Target, a tetratricopeptide repeat protein from Candidatus Peregrinibacteria: MMAERAPQDVSATDVEIECLQEHLRAVYGDSERGGPVLARLGDALCQAGRLQEALGRYEAAAGHLRTTNQMHEHDDVLRRISEVRELLRKRQSTPGQTIEEGAE

Starting binder, a nanobody numbered sequentially along its chain: EVQLVESGGGLVQPGGSLRLSCVGSGRSLSTLSVGWYRQAPGQEPEFLARIYTDGGTLYADSVKGRFTISRDLAKSTVYLQMDYLKPEDTAVYYCNAQSVPGLIDAWGQGTQVTVSS

The two are predicted to dock like this:
Amino acid sequence: MMAERAPQDVSATDVEIECLQEHLRAVYGDSERGGPVLARLGDALCQAGRLQEALGRYEAAAGHLRTTNQMHEHDDVLRRISEVRELLRKRQSTPGQTIEEGAE
Amino acid sequence: EVQLVESGGGLVQPGGSLRLSCVGSGRSLSTLSVGWYRQAPGQEPEFLARIYTDGGTLYADSVKGRFTISRDLAKSTVYLQMDYLKPEDTAVYYCNAQSVPGLIDAWGQGTQVTVSS
Repeated sequence: MMAERAPQDVSATDVEIECLQEHLRAVYGDSERGGPVLARLGDALCQAGRLQEALGRYEAAAGHLRTTNQMHEHDDVLRRISEVRELLRKRQSTPGQTIEEGAE
Repeated sequence: EVQLVESGGGLVQPGGSLRLSCVGSGRSLSTLSVGWYRQAPGQEPEFLARIYTDGGTLYADSVKGRFTISRDLAKSTVYLQMDYLKPEDTAVYYCNAQSVPGLIDAWGQGTQVTVSS
């Protein structure tokens, strides 16, 4: 039996988000390293169902990546932004949402 | 659809080393980020490390300097090299593969690591 009560109190994704927030703090002021870390934080937030927060992190990542001319990564983040916005639109169009994903 | 199989666990003495493998199938690991987690009985799951699609890595403070995540895309395998093992590293170790945004979240069945004299 793999885990009896995993991850009911603290999700593994929440722990990873905390690690990424620490990493982002450690690269403060380094825009070239900060862009990718923000994108990874956006990714982790998506996996946790925190789509609005993920969008904010992706938008910040795109700014850093453009400024530092990391254009492959920038284009990838723009695609992720588009996908998250579509998910948010579908969620708004779906009547009677019955299951909450993640905490706000 | 992604399937993951962990291997490489076992019994090791304190100070020893193990290398865990996570073999993926169904989708190229070049499009997935892969992470390692562990859970000991009666404890919360603990994040250890993740390797991202661009090759970047993230480590939890608890294992930084002792554990190394890597991948061999040709073999569809992600590795966790664990050095200087301690009794507190005893746990079931799981790999996890994710696509972004959010459509894939696959887990392996786990491999037991026991650090004991």

The site is mostly helical. The binder's framework Tyr37 and Phe47 meet the target around Ala12, Glu16 and Cys19. In CDR2, Arg50 pairs with target Glu16 and Asp54 with target Arg40, while CDR3 reaches target Asp43, Gln47, Arg80 and Glu83.

All structures and outcomes here are predictions, not measurements. Each mutant is compared with the parent, the best design so far.

## Mutant 1

The swaps are p.Leu58His/p.Ser99Asp. Binder Leu58 rests on target Cys19, Leu20 and His23; Ser99 grazes target Gln47. The mutant ranks far worse. It has no reliable pose, perhaps because polar histidine suits that largely nonpolar patch poorly.

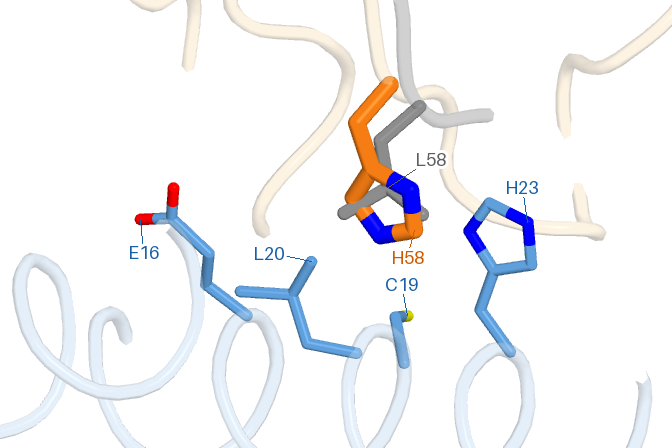
The p.Leu58His swap by target Cys19, Leu20 and His23, with the old side chain gray, the new orange and the target blue. Only one of the repeated predictions is pictured each time, with dashes for its possible hydrogen bonds; the text goes by what most predictions agree on, which may be fewer bonds.

## Mutant 2

In p.Tyr52Phe/p.Leu58Phe/p.Gly102Ser, binder Tyr52 starts against target Arg40, Leu58 on its patch, and Gly102 just within reach of target Gln47. This comes out behind in the prediction. Its placement is uncertain, though a rigid ring may fit position 58 less well than leucine.

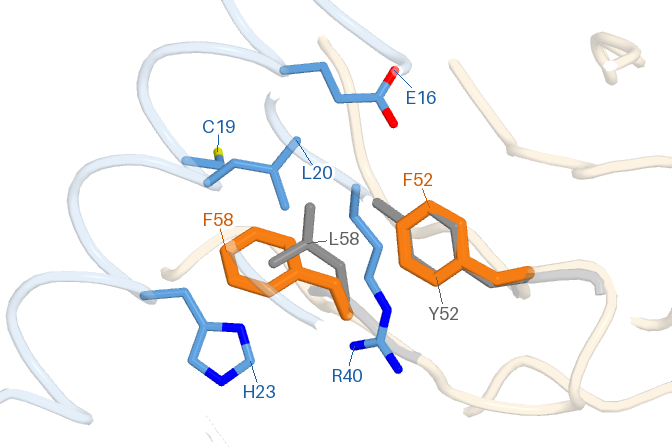
The p.Leu58Phe/p.Tyr52Phe swaps overlaid on the parent's pose, near target Leu20, His23 and Arg40.

## Mutant 3

With p.Asp54Ser/p.Gly56Lys, the binder changes its salt-bridge partner for target Arg40 and a glycine that skims the same residue. The pair is predicted to diminish binding sharply. No dependable pose emerges; removing an acid and adding a base beside an arginine is plausibly unfavorable.

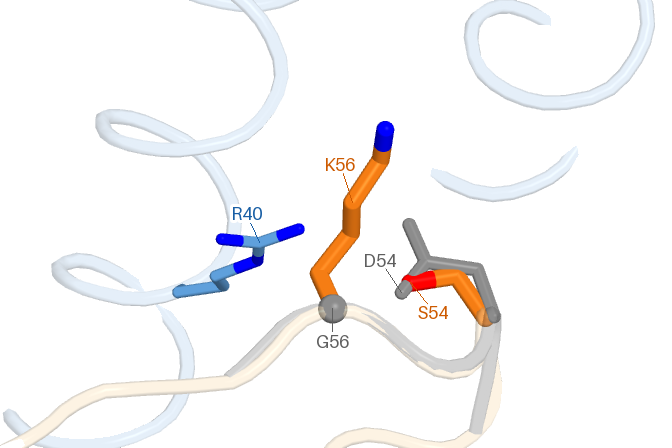
The p.Asp54Ser/p.Gly56Lys swaps overlaid on the parent's pose, beside target Arg40.

## Mutant 4

The p.Gly56Asn/p.Asp105Asn swaps alter residues that only brush target Arg40 and Gln47, respectively. The mutant ranks about level, and the parent stays. Both asparagines remain peripheral, which may explain the tolerance. The pose shifts, with binder Trp107 gaining target Pro7 and Phe47 losing target Val15.

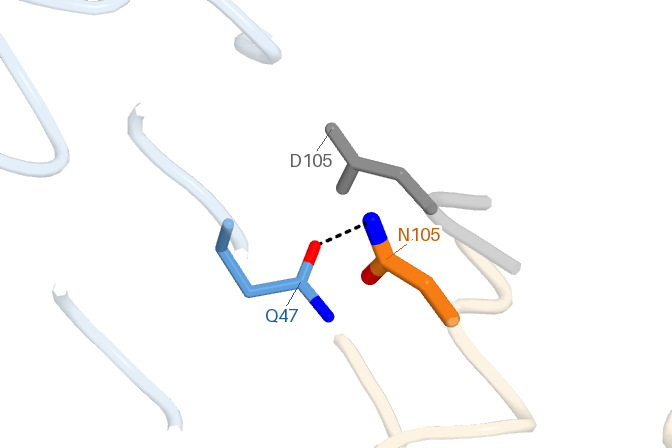
The p.Asp105Asn swap beside target Gln47.

## Mutant 5

Both residues replaced in p.Tyr52Glu/p.Asp54Glu engage target Arg40, by packing and by salt bridge. A much weaker binder is expected. The pose is unresolved, but extra negative charge apparently cannot substitute for the ring and the shorter acid.

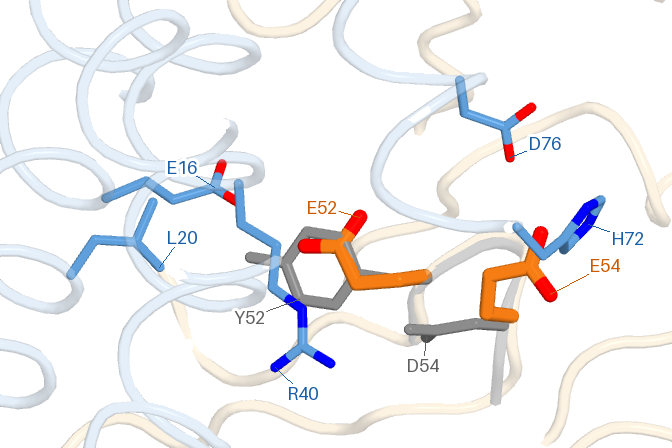
The p.Tyr52Glu/p.Asp54Glu swaps overlaid on the parent's pose, near target Glu16, Arg40 and Asp76.

## Mutant 6

Next is p.Gln98Phe/p.Val100Ile/p.Ile104Leu. Binder Gln98 lies against target Gln47, Val100 against target Asp43 and Arg80, and Ile104 hardly reaches target Gln47. The mutant ranks better and becomes the parent.

Phe98 spreads across target Asp43, Cys46 and Gln47, Ile100 meets target Cys46, Arg80 and Glu83, and Leu104 makes no lasting contact. The pose shifts, bringing binder Tyr37 and Pro45 onto target Pro7 and letting Glu44 hydrogen-bond to target Ser11. Larger nonpolar side chains probably cover the helices more fully, although no swap is tested alone.

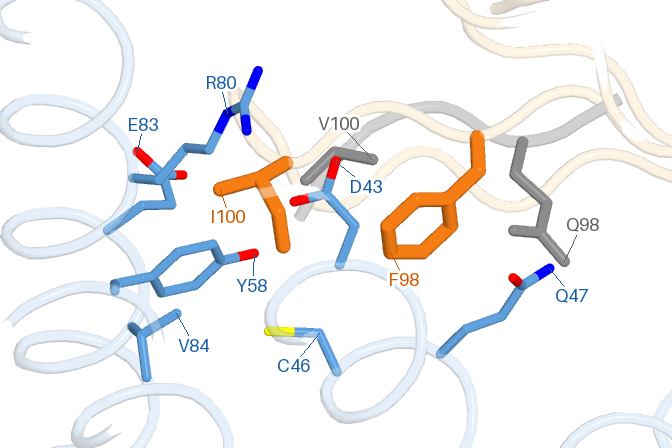
The p.Val100Ile/p.Gln98Phe swaps among target Asp43, Cys46, Gln47, Arg80 and Glu83.

## Mutant 7

In the parent of p.Asn96Pro/p.Phe98Tyr, Asn96 hydrogen-bonds to target Gln47 and Phe98 covers target Asp43, Cys46 and Gln47. The prediction puts this mutant far behind. Pro96 loses the bond, Tyr98 keeps only Gln47, and several framework contacts go. Proline may distort the loop's base, or the added hydroxyl may misplace the ring.

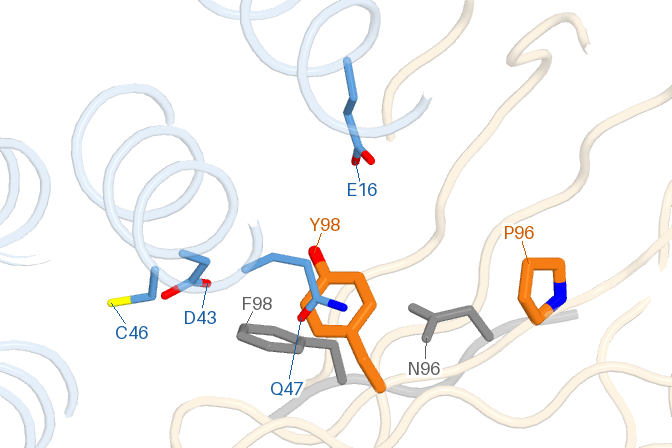
The p.Phe98Tyr/p.Asn96Pro swaps near target Asp43, Cys46 and Gln47.

## Mutant 8

The p.Arg50Tyr/p.Leu58Phe/p.Phe98Lys swaps span the site: binder Arg50 bonds to target Glu16 and Gln47, Leu58 contacts target Cys19 and Leu20, and Phe98 covers its patch. Predicted binding falls steeply. With no trustworthy pose, the lost salt bridge and altered packing are both suspects.

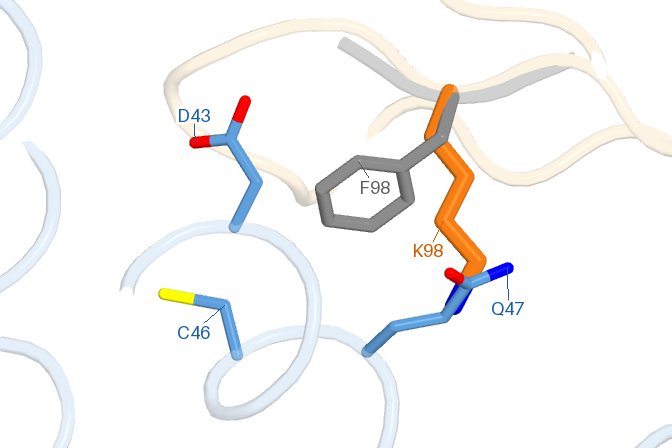
The p.Phe98Lys swap overlaid on the parent's pose, by target Asp43, Cys46 and Gln47.

## Mutant 9

Here p.Tyr59Trp/p.Phe98Asn replaces a tyrosine at the fringe of target Cys19 and the ring over target Asp43, Cys46 and Gln47. It ranks much worse. Trp59 stays marginal, Asn98 only grazes Gln47, and binder Ile100 loses target Glu83. Asparagine is probably too small and polar to replace the ring.

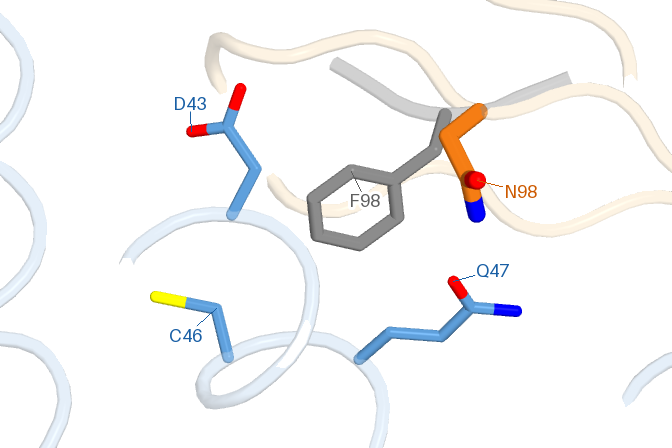
The p.Phe98Asn swap near target Asp43, Cys46 and Gln47.

## Mutant 10

Before p.Leu58Ile/p.Tyr59Ile/p.Ile100Tyr, Leu58 touches target Cys19 and Leu20, Tyr59 skims Cys19, and Ile100 sits among target Cys46, Arg80 and Glu83. The mutant is expected to be a far weaker binder. Ile58 keeps only Leu20, and Ile59 stays peripheral. Tyr100 contacts target Asp43 and Cys46 and makes a backbone hydrogen bond with Arg80, but framework contacts disappear, suggesting that the new shapes unseat the binder.

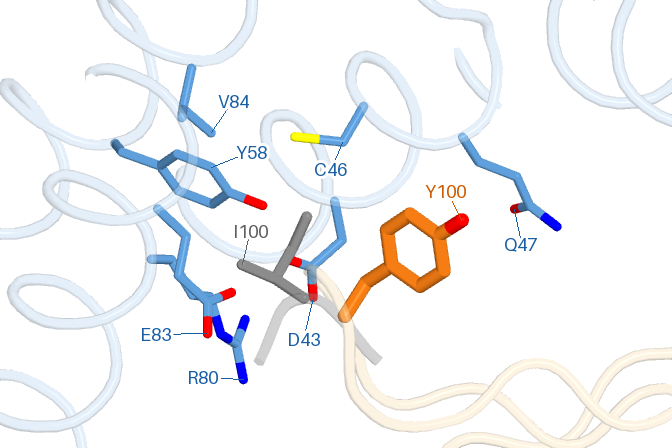
The p.Ile100Tyr swap among target Asp43, Cys46, Arg80 and Glu83.

## Mutant 11

The p.Tyr52Glu/p.Gly102Lys swaps change the ring on target Arg40 and a glycine now at the edge of target Glu83. The result comes out far behind in the prediction. Glu52 still touches Arg40 but lies close to target Asp43. That repulsion may outweigh the backbone hydrogen bond between Lys102 and Glu83.

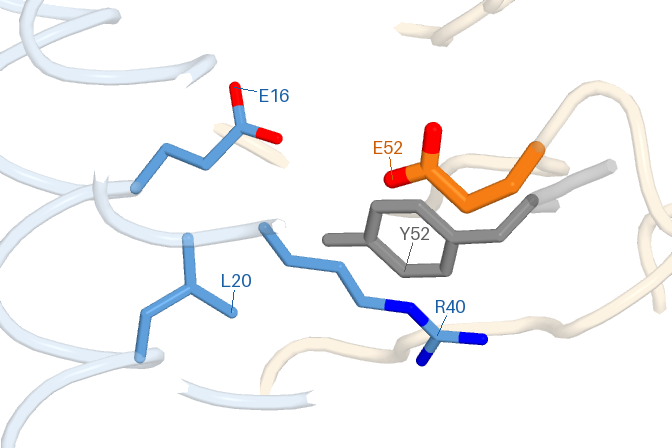
The p.Tyr52Glu swap near target Glu16, Leu20 and Arg40.

## Mutant 12

In p.Arg50Asp/p.Gly102Thr, binder Arg50 starts bonded to target Glu16 and Gln47, while Gly102 brushes target Glu83. These swaps are predicted to diminish binding greatly. The mutant cannot be placed reliably, most likely because an acid would face Glu16 instead of a base.

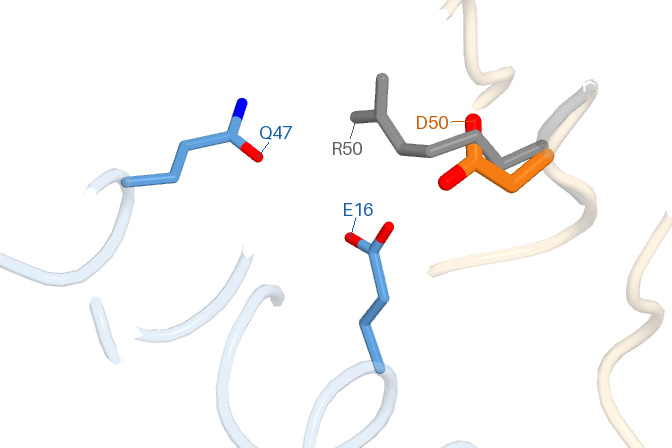
The p.Arg50Asp swap overlaid on the parent's pose, by target Glu16 and Gln47.

## Mutant 13

The p.Asn96Gly/p.Ile100Tyr swaps involve the hydrogen bond to target Gln47 and the packing against target Cys46, Arg80 and Glu83. The mutant ranks far below the parent. Gly96 makes no stable contact, Tyr100 keeps only Arg80, and binder Phe98 slips off target Asp43 and Cys46. A lost bond and a bulky ring may together displace CDR3.

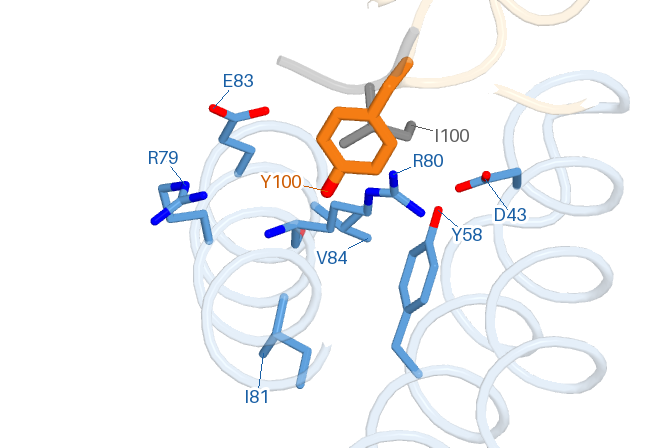
The p.Ile100Tyr swap near target Asp43, Arg80, Glu83 and Val84.

## Mutant 14

With p.Phe98Tyr/p.Ile100Leu, both binder residues flanking target Cys46 change subtly. The expected binder is much weaker. Tyr98 retains target Asp43 and Gln47, Leu100 retains only target Arg80, and neither reaches Cys46. Binder Asn96 also loses its hydrogen bond. Exact shape seems to matter here, beyond side-chain class.

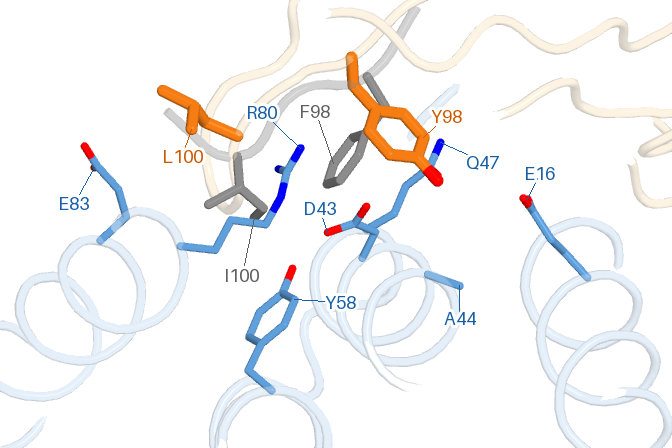
The p.Ile100Leu/p.Phe98Tyr swaps among target Asp43, Gln47, Arg80 and Glu83.

## Mutant 15

Both residues in p.Pro101Arg/p.Gly102Phe make only glancing contact with target Glu83. The pair is predicted to boost binding, and this mutant becomes the parent.

Arg101 forms a salt bridge with target Asp76 and lies along target Arg79 and Arg80, despite the nearby positive charge of Arg79. Binder Ile100 trades target Glu83 for Val84. Phe102 has no persistent contact, so the arginine is the likelier contributor, though either swap could reshape the loop.

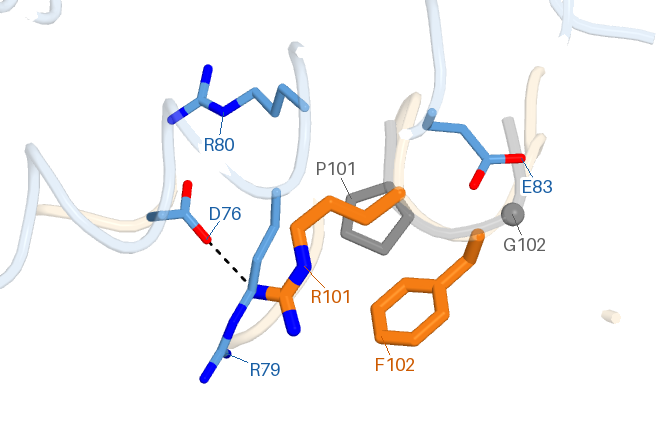
The p.Pro101Arg/p.Gly102Phe swaps near target Asp76, Arg79, Arg80 and Glu83.

## Mutant 16

Before p.Arg50His/p.Tyr59Ile/p.Phe98His, Arg50 pairs with target Glu16, Tyr59 skims target Cys19, and Phe98 rests on target Asp43 and Gln47. The prediction leaves this mutant far behind. No credible pose is found. Histidine, short and mostly neutral, probably replaces neither arginine's charge nor phenylalanine's nonpolar face.

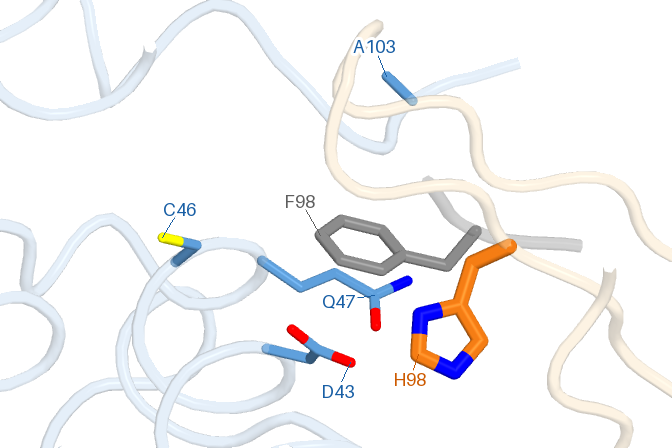
The p.Phe98His swap overlaid on the parent's pose, by target Asp43, Cys46 and Gln47.

## Mutant 17

The p.Asp54Leu/p.Gly56Ala swaps change the acid paired with target Arg40 and the glycine just touching it. The mutant ranks far worse. Its pose is uncertain, but since position 56 tolerated asparagine earlier, the lost salt bridge is the likelier cause.

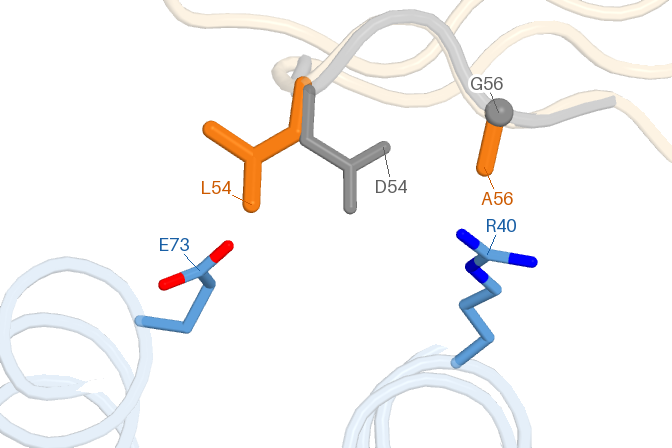
The p.Gly56Ala/p.Asp54Leu swaps overlaid on the parent's pose, near target Arg40 and Glu73.

## The design and its target

The best design is mutant 15: EVQLVESGGGLVQPGGSLRLSCVGSGRSLSTLSVGWYRQAPGQEPEFLARIYTDGGTLYADSVKGRFTISRDLAKSTVYLQMDYLKPEDTAVYYCNAFSIRFLLDAWGQGTQVTVSS

It carries p.Gln98Phe/p.Val100Ile/p.Pro101Arg/p.Gly102Phe/p.Ile104Leu, ranks far better than the start, and has a confidently predicted interface.

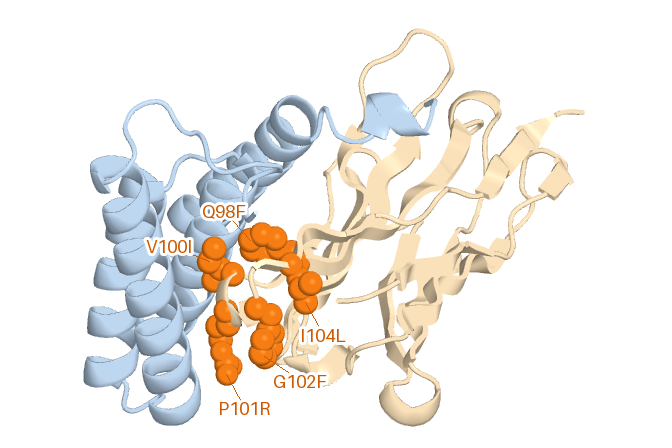
The final complex, target pale blue and binder pale orange, with side chains that differ from the start as orange spheres.

Because swaps always came in groups, preferences at single positions are inferences. In CDR2, the predictions favor Arg50 opposite target Glu16, Tyr52 and Asp54 at target Arg40, and Leu58 on target Cys19 and Leu20. Framework Tyr37 and Phe47, never varied, also engage target Glu16.

In CDR3, they favor Asn96 hydrogen-bonding to target Gln47, a nonpolar Phe98 over target Asp43 and Gln47, and a branched Ile100 among target Cys46, Arg80 and Val84. A long, basic Arg101 reaches target Asp76, while the unvaried Leu103 covers target Glu83 and Leu87.

The predictions disfavor giving up the charges at binder positions 50 and 54, placing an acid at 52, putting a ring at 58 or 100, or adding polarity at 98. Even close relatives, such as tyrosine at 98 and leucine at 100, appear only in mutants that rank far worse.